How does a small protein grip a surface made of a strand, a helix and the loops around them? The strand offers backbone groups that need hydrogen-bond partners, while the side chains nearby mix hydrocarbon, polar groups and charge. That is the problem this site on a putative pterin-4-alpha-carbinolamine dehydratase from Dechloromonas aromatica poses for a 64-residue minibinder. All structures and effects described here are model predictions, untested by experiment.

Target: MATSCNLADRQCTPCEGGIAPLENSVAAVMLDTLPGWTLDGQRLDKTYVFRNHYEAMAFVNAIAWVSHRENHHPELIVGYKDVRVRYWTHAIGGLSENDFICAAKLEKLLEI

Starting binder: LRKRFLAIRLAILFLELMAEYGPDDEDMPDFSETLSFFDDNGNEVTFTFVRDNGDYYLLILWSN

Folding the sequences together gives this model.
Amino acid sequence: MATSCNLADRQCTPCEGGIAPLENSVAAVMLDTLPGWTLDGQRLDKTYVFRNHYEAMAFVNAIAWVSHRENHHPELIVGYKDVRVRYWTHAIGGLSENDFICAAKLEKLLEI
Amino acid sequence: LRKRFLAIRLAILFLELMAEYGPDDEDMPDFSETLSFFDDNGNEVTFTFVRDNGDYYLLILWSN
Repeated sequence: MATSCNLADRQCTPCEGGIAPLENSVAAVMLDTLPGWTLDGQRLDKTYVFRNHYEAMAFVNAIAWVSHRENHHPELIVGYKDVRVRYWTHAIGGLSENDFICAAKLEKLLEI
Repeated sequence: LRKRFLAIRLAILFLELMAEYGPDDEDMPDFSETLSFFDDNGNEVTFTFVRDNGDYYLLILWSN
């Protein structure tokens, strides 16, 4: 039977070349579950703005933790109180389920 | 695990120190400096420290 319907509960799997990026219709459905995320070309994108530098720093460290566990990493653009997070899958030159899974896990970090 | 988190912490601390205590002088030139290393999973991790039009930020990019 299919895995959990909640993206944040799924685990990233290795994504080697030779598979096509997600079709736009599939990506759009997954995107609808991620508030504030947008597609910027073949990259999933969100900028988080925090009250202060320390909350932004804590978020970056938490992202690093999640990314290491999943062995799937975003590009991060870290400002003083804002963090721009961009996901894509290098091996396929586009979006995979891993990108959406990891984005969902970041959203879950902020629910605590 | 410790080494990669330490590198990220040091990079973020550098950004904080530059933003809090670095030169605000408008005559300071913009710059971009890059450091790379490999994490325990063999991913190349690239840190780019940027001053762009007086703003400081850190780019972090993994090869995976």

Initially, the binder's third strand pairs through the backbones of L58 and I60 with target V78 and L76, while binder N41, N43, W62 and N64 engage the target loop around N71 and H73. Each mutant is compared with the baseline, the best binder so far.

What does N41D do in a binder loop?

Result: Predicted affinity falls. The asparagine hydrogen-bonds to target N71 and rests against it, whereas aspartate only grazes it, perhaps because a carboxylate cannot donate a hydrogen bond. Binder N43 and W62 also lose hydrogen bonds to that loop.

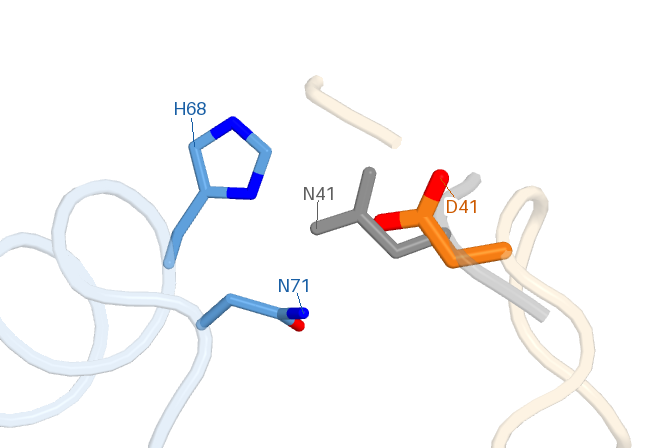
N41D beside target H68 and N71, with the old side chain gray, the new one orange and target residues blue. Throughout, dashed lines are the polar contacts of just the one model drawn; the discussion ignores those that don't recur across predictions.

What about D55E, in the third strand?

Result: It is predicted to be tolerated, and the baseline stays. Neither acid keeps in contact with the target, so the extra methylene probably matters little.

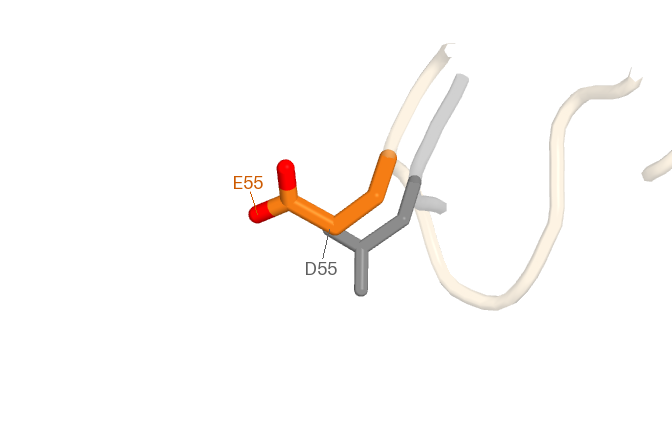
D55E, with no target residue near enough to draw.

How does W62Y, one aromatic for another, compare?

Result: The mutant is inferior by the score. Tryptophan spans target H73, P74 and L76 and hydrogen-bonds to H73; tyrosine retains only the packing against H73. Binder N43 and N64 lose hydrogen bonds too, suggesting that the broader ring helps seat this whole region.

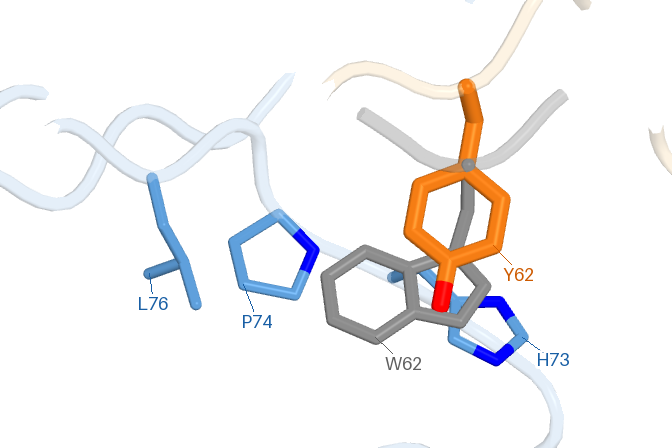
W62Y with target H73, P74 and L76.

What follows from S36T+L59I, in the first and third strands?

Result: Predicted affinity holds level, and neither mutation is kept. Binder position 36 has no lasting contact either way. Isoleucine at 59 touches target E75 as well as leucine's partner I77, without evident benefit.

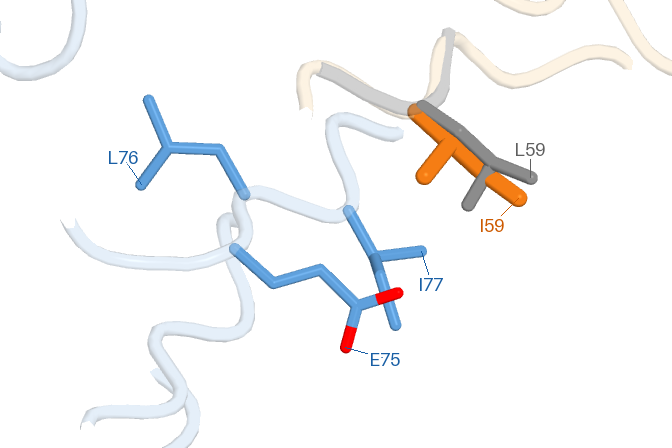
L59I with target E75, L76 and I77.

What happens with I8Y, on the binder's first helix?

Result: The calculation has no clear preference, so I8 remains. Tyrosine reaches target V60 and N61 with packing and hydrogen bonds that isoleucine lacks. The cost of stripping water from these polar groups may offset the gain.

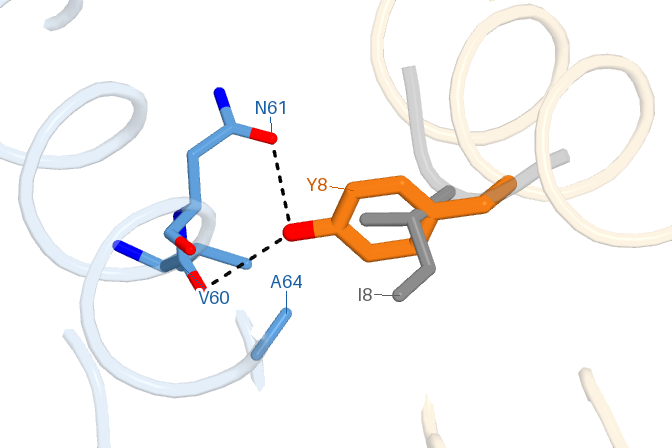
I8Y with target V60, N61 and A64.

How does D39H fare in the first strand?

Result: It is predicted to be severely damaging. Aspartate merely brushes target H73, yet with histidine the model cannot place the binder reliably. So faint a contact does not explain the loss; D39 might instead support the binder's own fold.

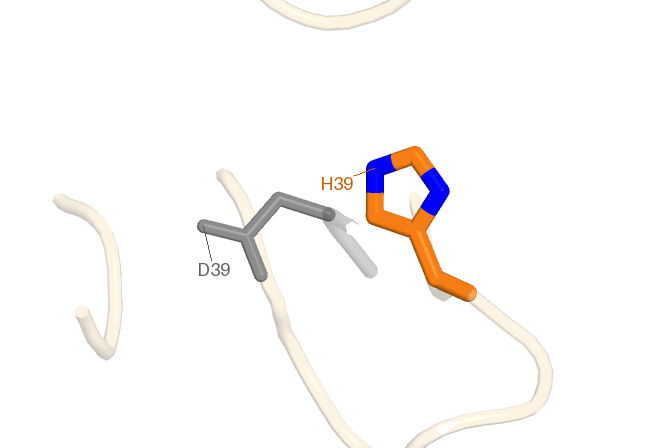
D39H, with the old binder overlaid on the new pose and no target residue near enough to draw.

What does R4Q+L58Y do across helix and strand?

Result: The pair is disfavored by the calculation. Q4 skims target A64 and H68, where arginine has no settled contact, and Y58 adds packing to the existing backbone bond with target V78. However, binder N64 loses its hydrogen bonds to target H73. The binder may shift, though neither mutation can be blamed alone.

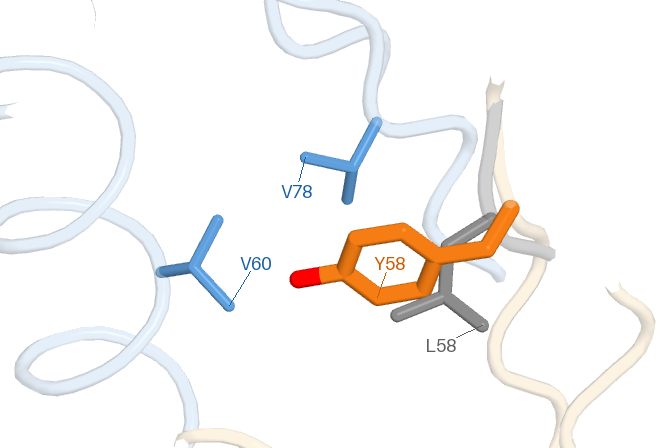
L58Y with target V60 and V78.

What if I12Q puts an amide on the first helix?

Result: Predicted affinity rises, and this mutant becomes the baseline. Isoleucine has no regular partner on the target, while glutamine lies against target M57. Its longer, flexible chain plausibly supplies the reach.

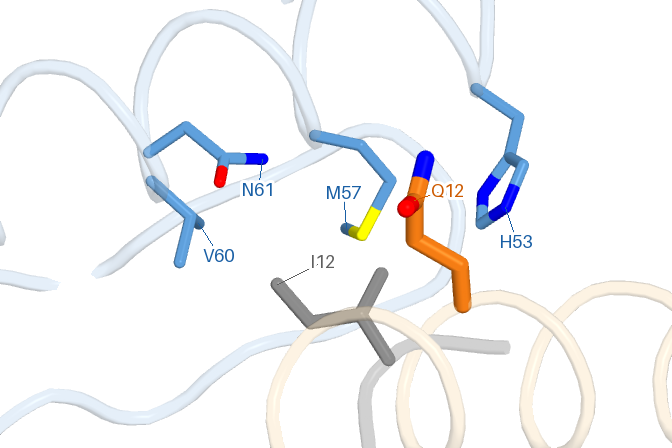
I12Q with target H53, M57, V60 and N61.

How does L58V+L59I, with two beta-branched side chains, suit the third strand?

Result: The score is essentially unchanged, and the pair is set aside. V58 preserves the backbone bond to target V78, and I59 adds target E75 to its contact with I77. New helix contacts may balance the hydrogen bonds that binder N41 and N43 lose with target N71.

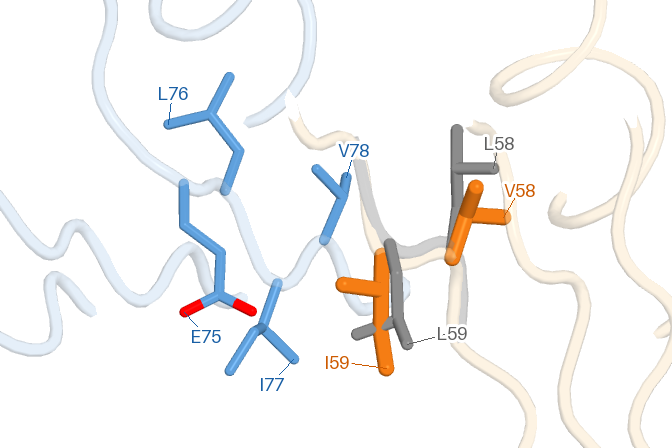
L58V+L59I with target E75, L76, I77 and V78.

And L58V+L61R, along the same strand?

Result: This mutant is far superior by the score, and both mutations enter the baseline. Leucine at 61 lies against target E75 and, in the starting design, W88; arginine keeps the E75 contact and forms a salt bridge with it. V58 maintains the pairing with target V78, while binder I8 and Q12 gain contact with target V60 and H53, respectively. Charge pairing is the likeliest explanation, although L61R is not tested alone.

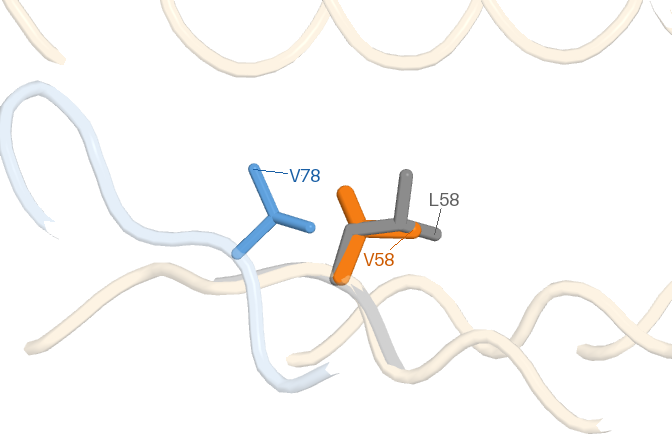
L58V with target V78.

What comes of R9Y+L59T?

Result: The pair is predicted to be tolerated but is not carried forward. Binder position 9 holds no persistent contact with either side chain, and threonine at 59 meets target E75 as leucine now does.

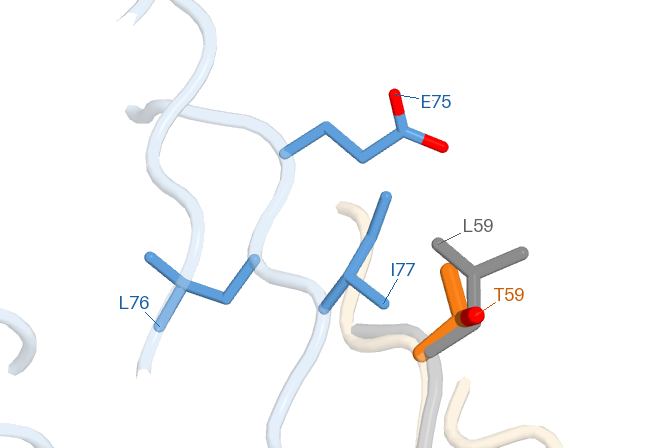
L59T with target E75, L76 and I77.

What does R61K, one positive residue for another, change?

Result: By the model, the mutant is less likely to bind. Lysine still touches target E75, but the salt bridge disappears. Charge alone seems insufficient: arginine's longer reach and flat guanidinium group probably fit this carboxylate better.

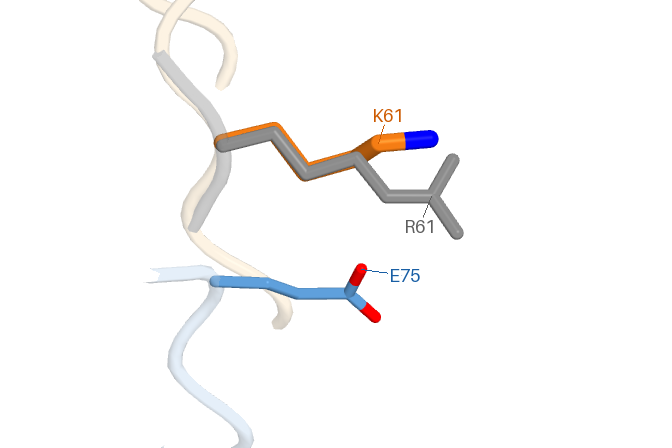
R61K with target E75.

How does R4Y fare near the start of the helix?

Result: Predicted affinity is about the same, leaving the baseline in place. Tyrosine rests on target A64, as arginine does in this baseline. Gains elsewhere with target H68, Y80 and H90 may be cancelled by losses at V60 and H53.

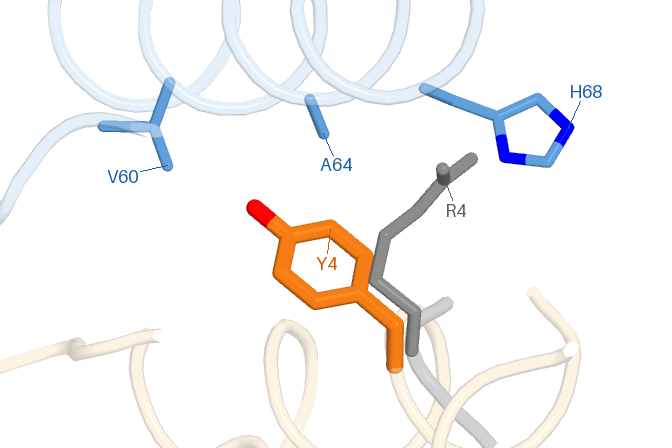
R4Y with target V60, A64 and H68.

What about G54P, in the loop before the third strand?

Result: The calculation disfavors it. Neither residue steadily engages the target, yet contacts rearrange elsewhere, and binder Q12 loses a backbone hydrogen bond to target H53. Proline may forbid a turn geometry that glycine allows.

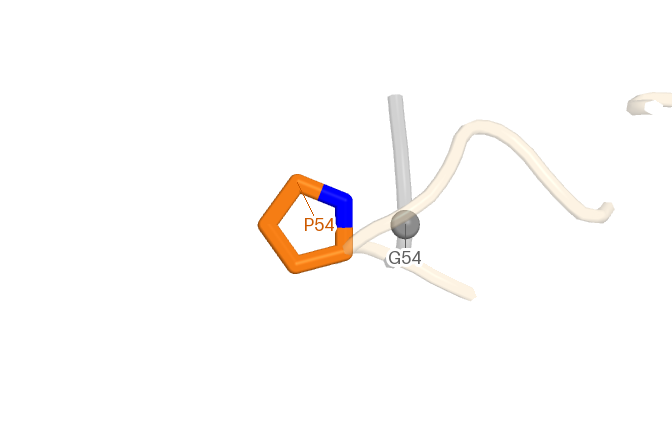
G54P, with no target residue near enough to draw.

What happens when L15F+N64H places rings in the helix and at the C-terminus?

Result: Predicted affinity falls sharply. F15 keeps leucine's contacts with target H53, V78 and G79 and adds Y80, but H64 gives up asparagine's hydrogen bonds to target N71 and H73. The binder helix also loses contact with target V60 and A64. A released terminus, a crowded helix or both could be responsible.

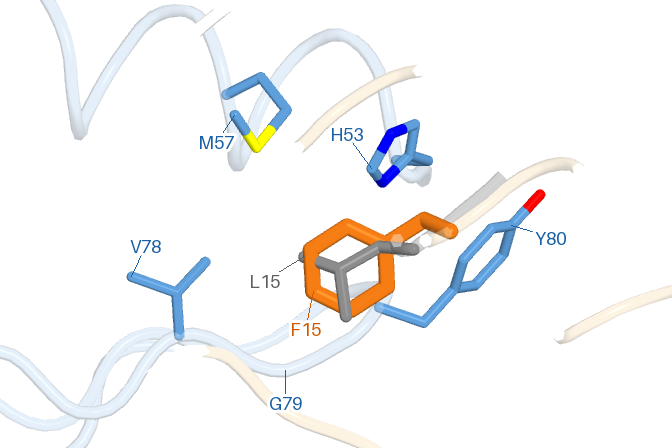
L15F with target H53, M57, V78, G79 and Y80.

What does R4L, an aliphatic replacement on the helix, do?

Result: It is predicted to be slightly advantageous and is kept. Like arginine, leucine sits against target A64. Binder L1 gains target H68 and binder F5 gains target N61 and A64, though binder W62 loses its hydrogen bond to target H73. Since tyrosine is neutral here, a compact nonpolar side chain may let the helix settle a little better.

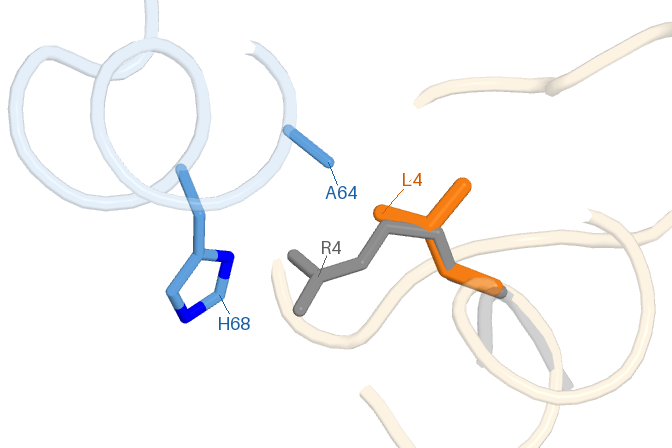
R4L with target A64 and H68.

The best design overall is R4L+I12Q+L58V+L61R, far superior to the start by the score and with a confidently modelled interface.

Its sequence: LRKLFLAIRLAQLFLELMAEYGPDDEDMPDFSETLSFFDDNGNEVTFTFVRDNGDYYVLIRWSN

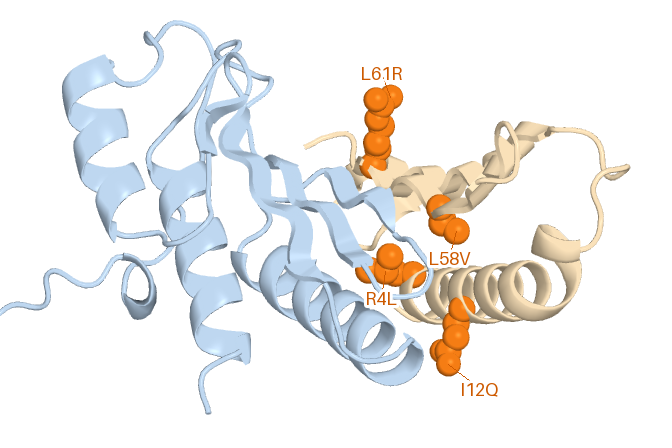
The final complex, with the target pale blue, the binder pale orange and side chains that differ from the start as orange spheres.

So what does this target want from a binder? The predictions favor a strand whose positions 58 and 60 pair with the backbone of target V78 and L76, with arginine at 61 facing target E75. At the target's N71 to P74 loop, they favor tryptophan at binder position 62 and hydrogen-bonding asparagines at 41, 43 and 64. On the binder helix, they prefer glutamine at 12, against target H53 and M57, and more mildly leucine at 4, against target A64.

Binder positions 8, 9, 36, 55 and 59 accept the replacements tried without predicted gain. The calculations argue against N41D, W62Y, R61K and the pairs R4Q+L58Y and L15F+N64H. They also favor retaining binder D39 and G54, which have little or no contact with the target but may shape the fold that presents the interface.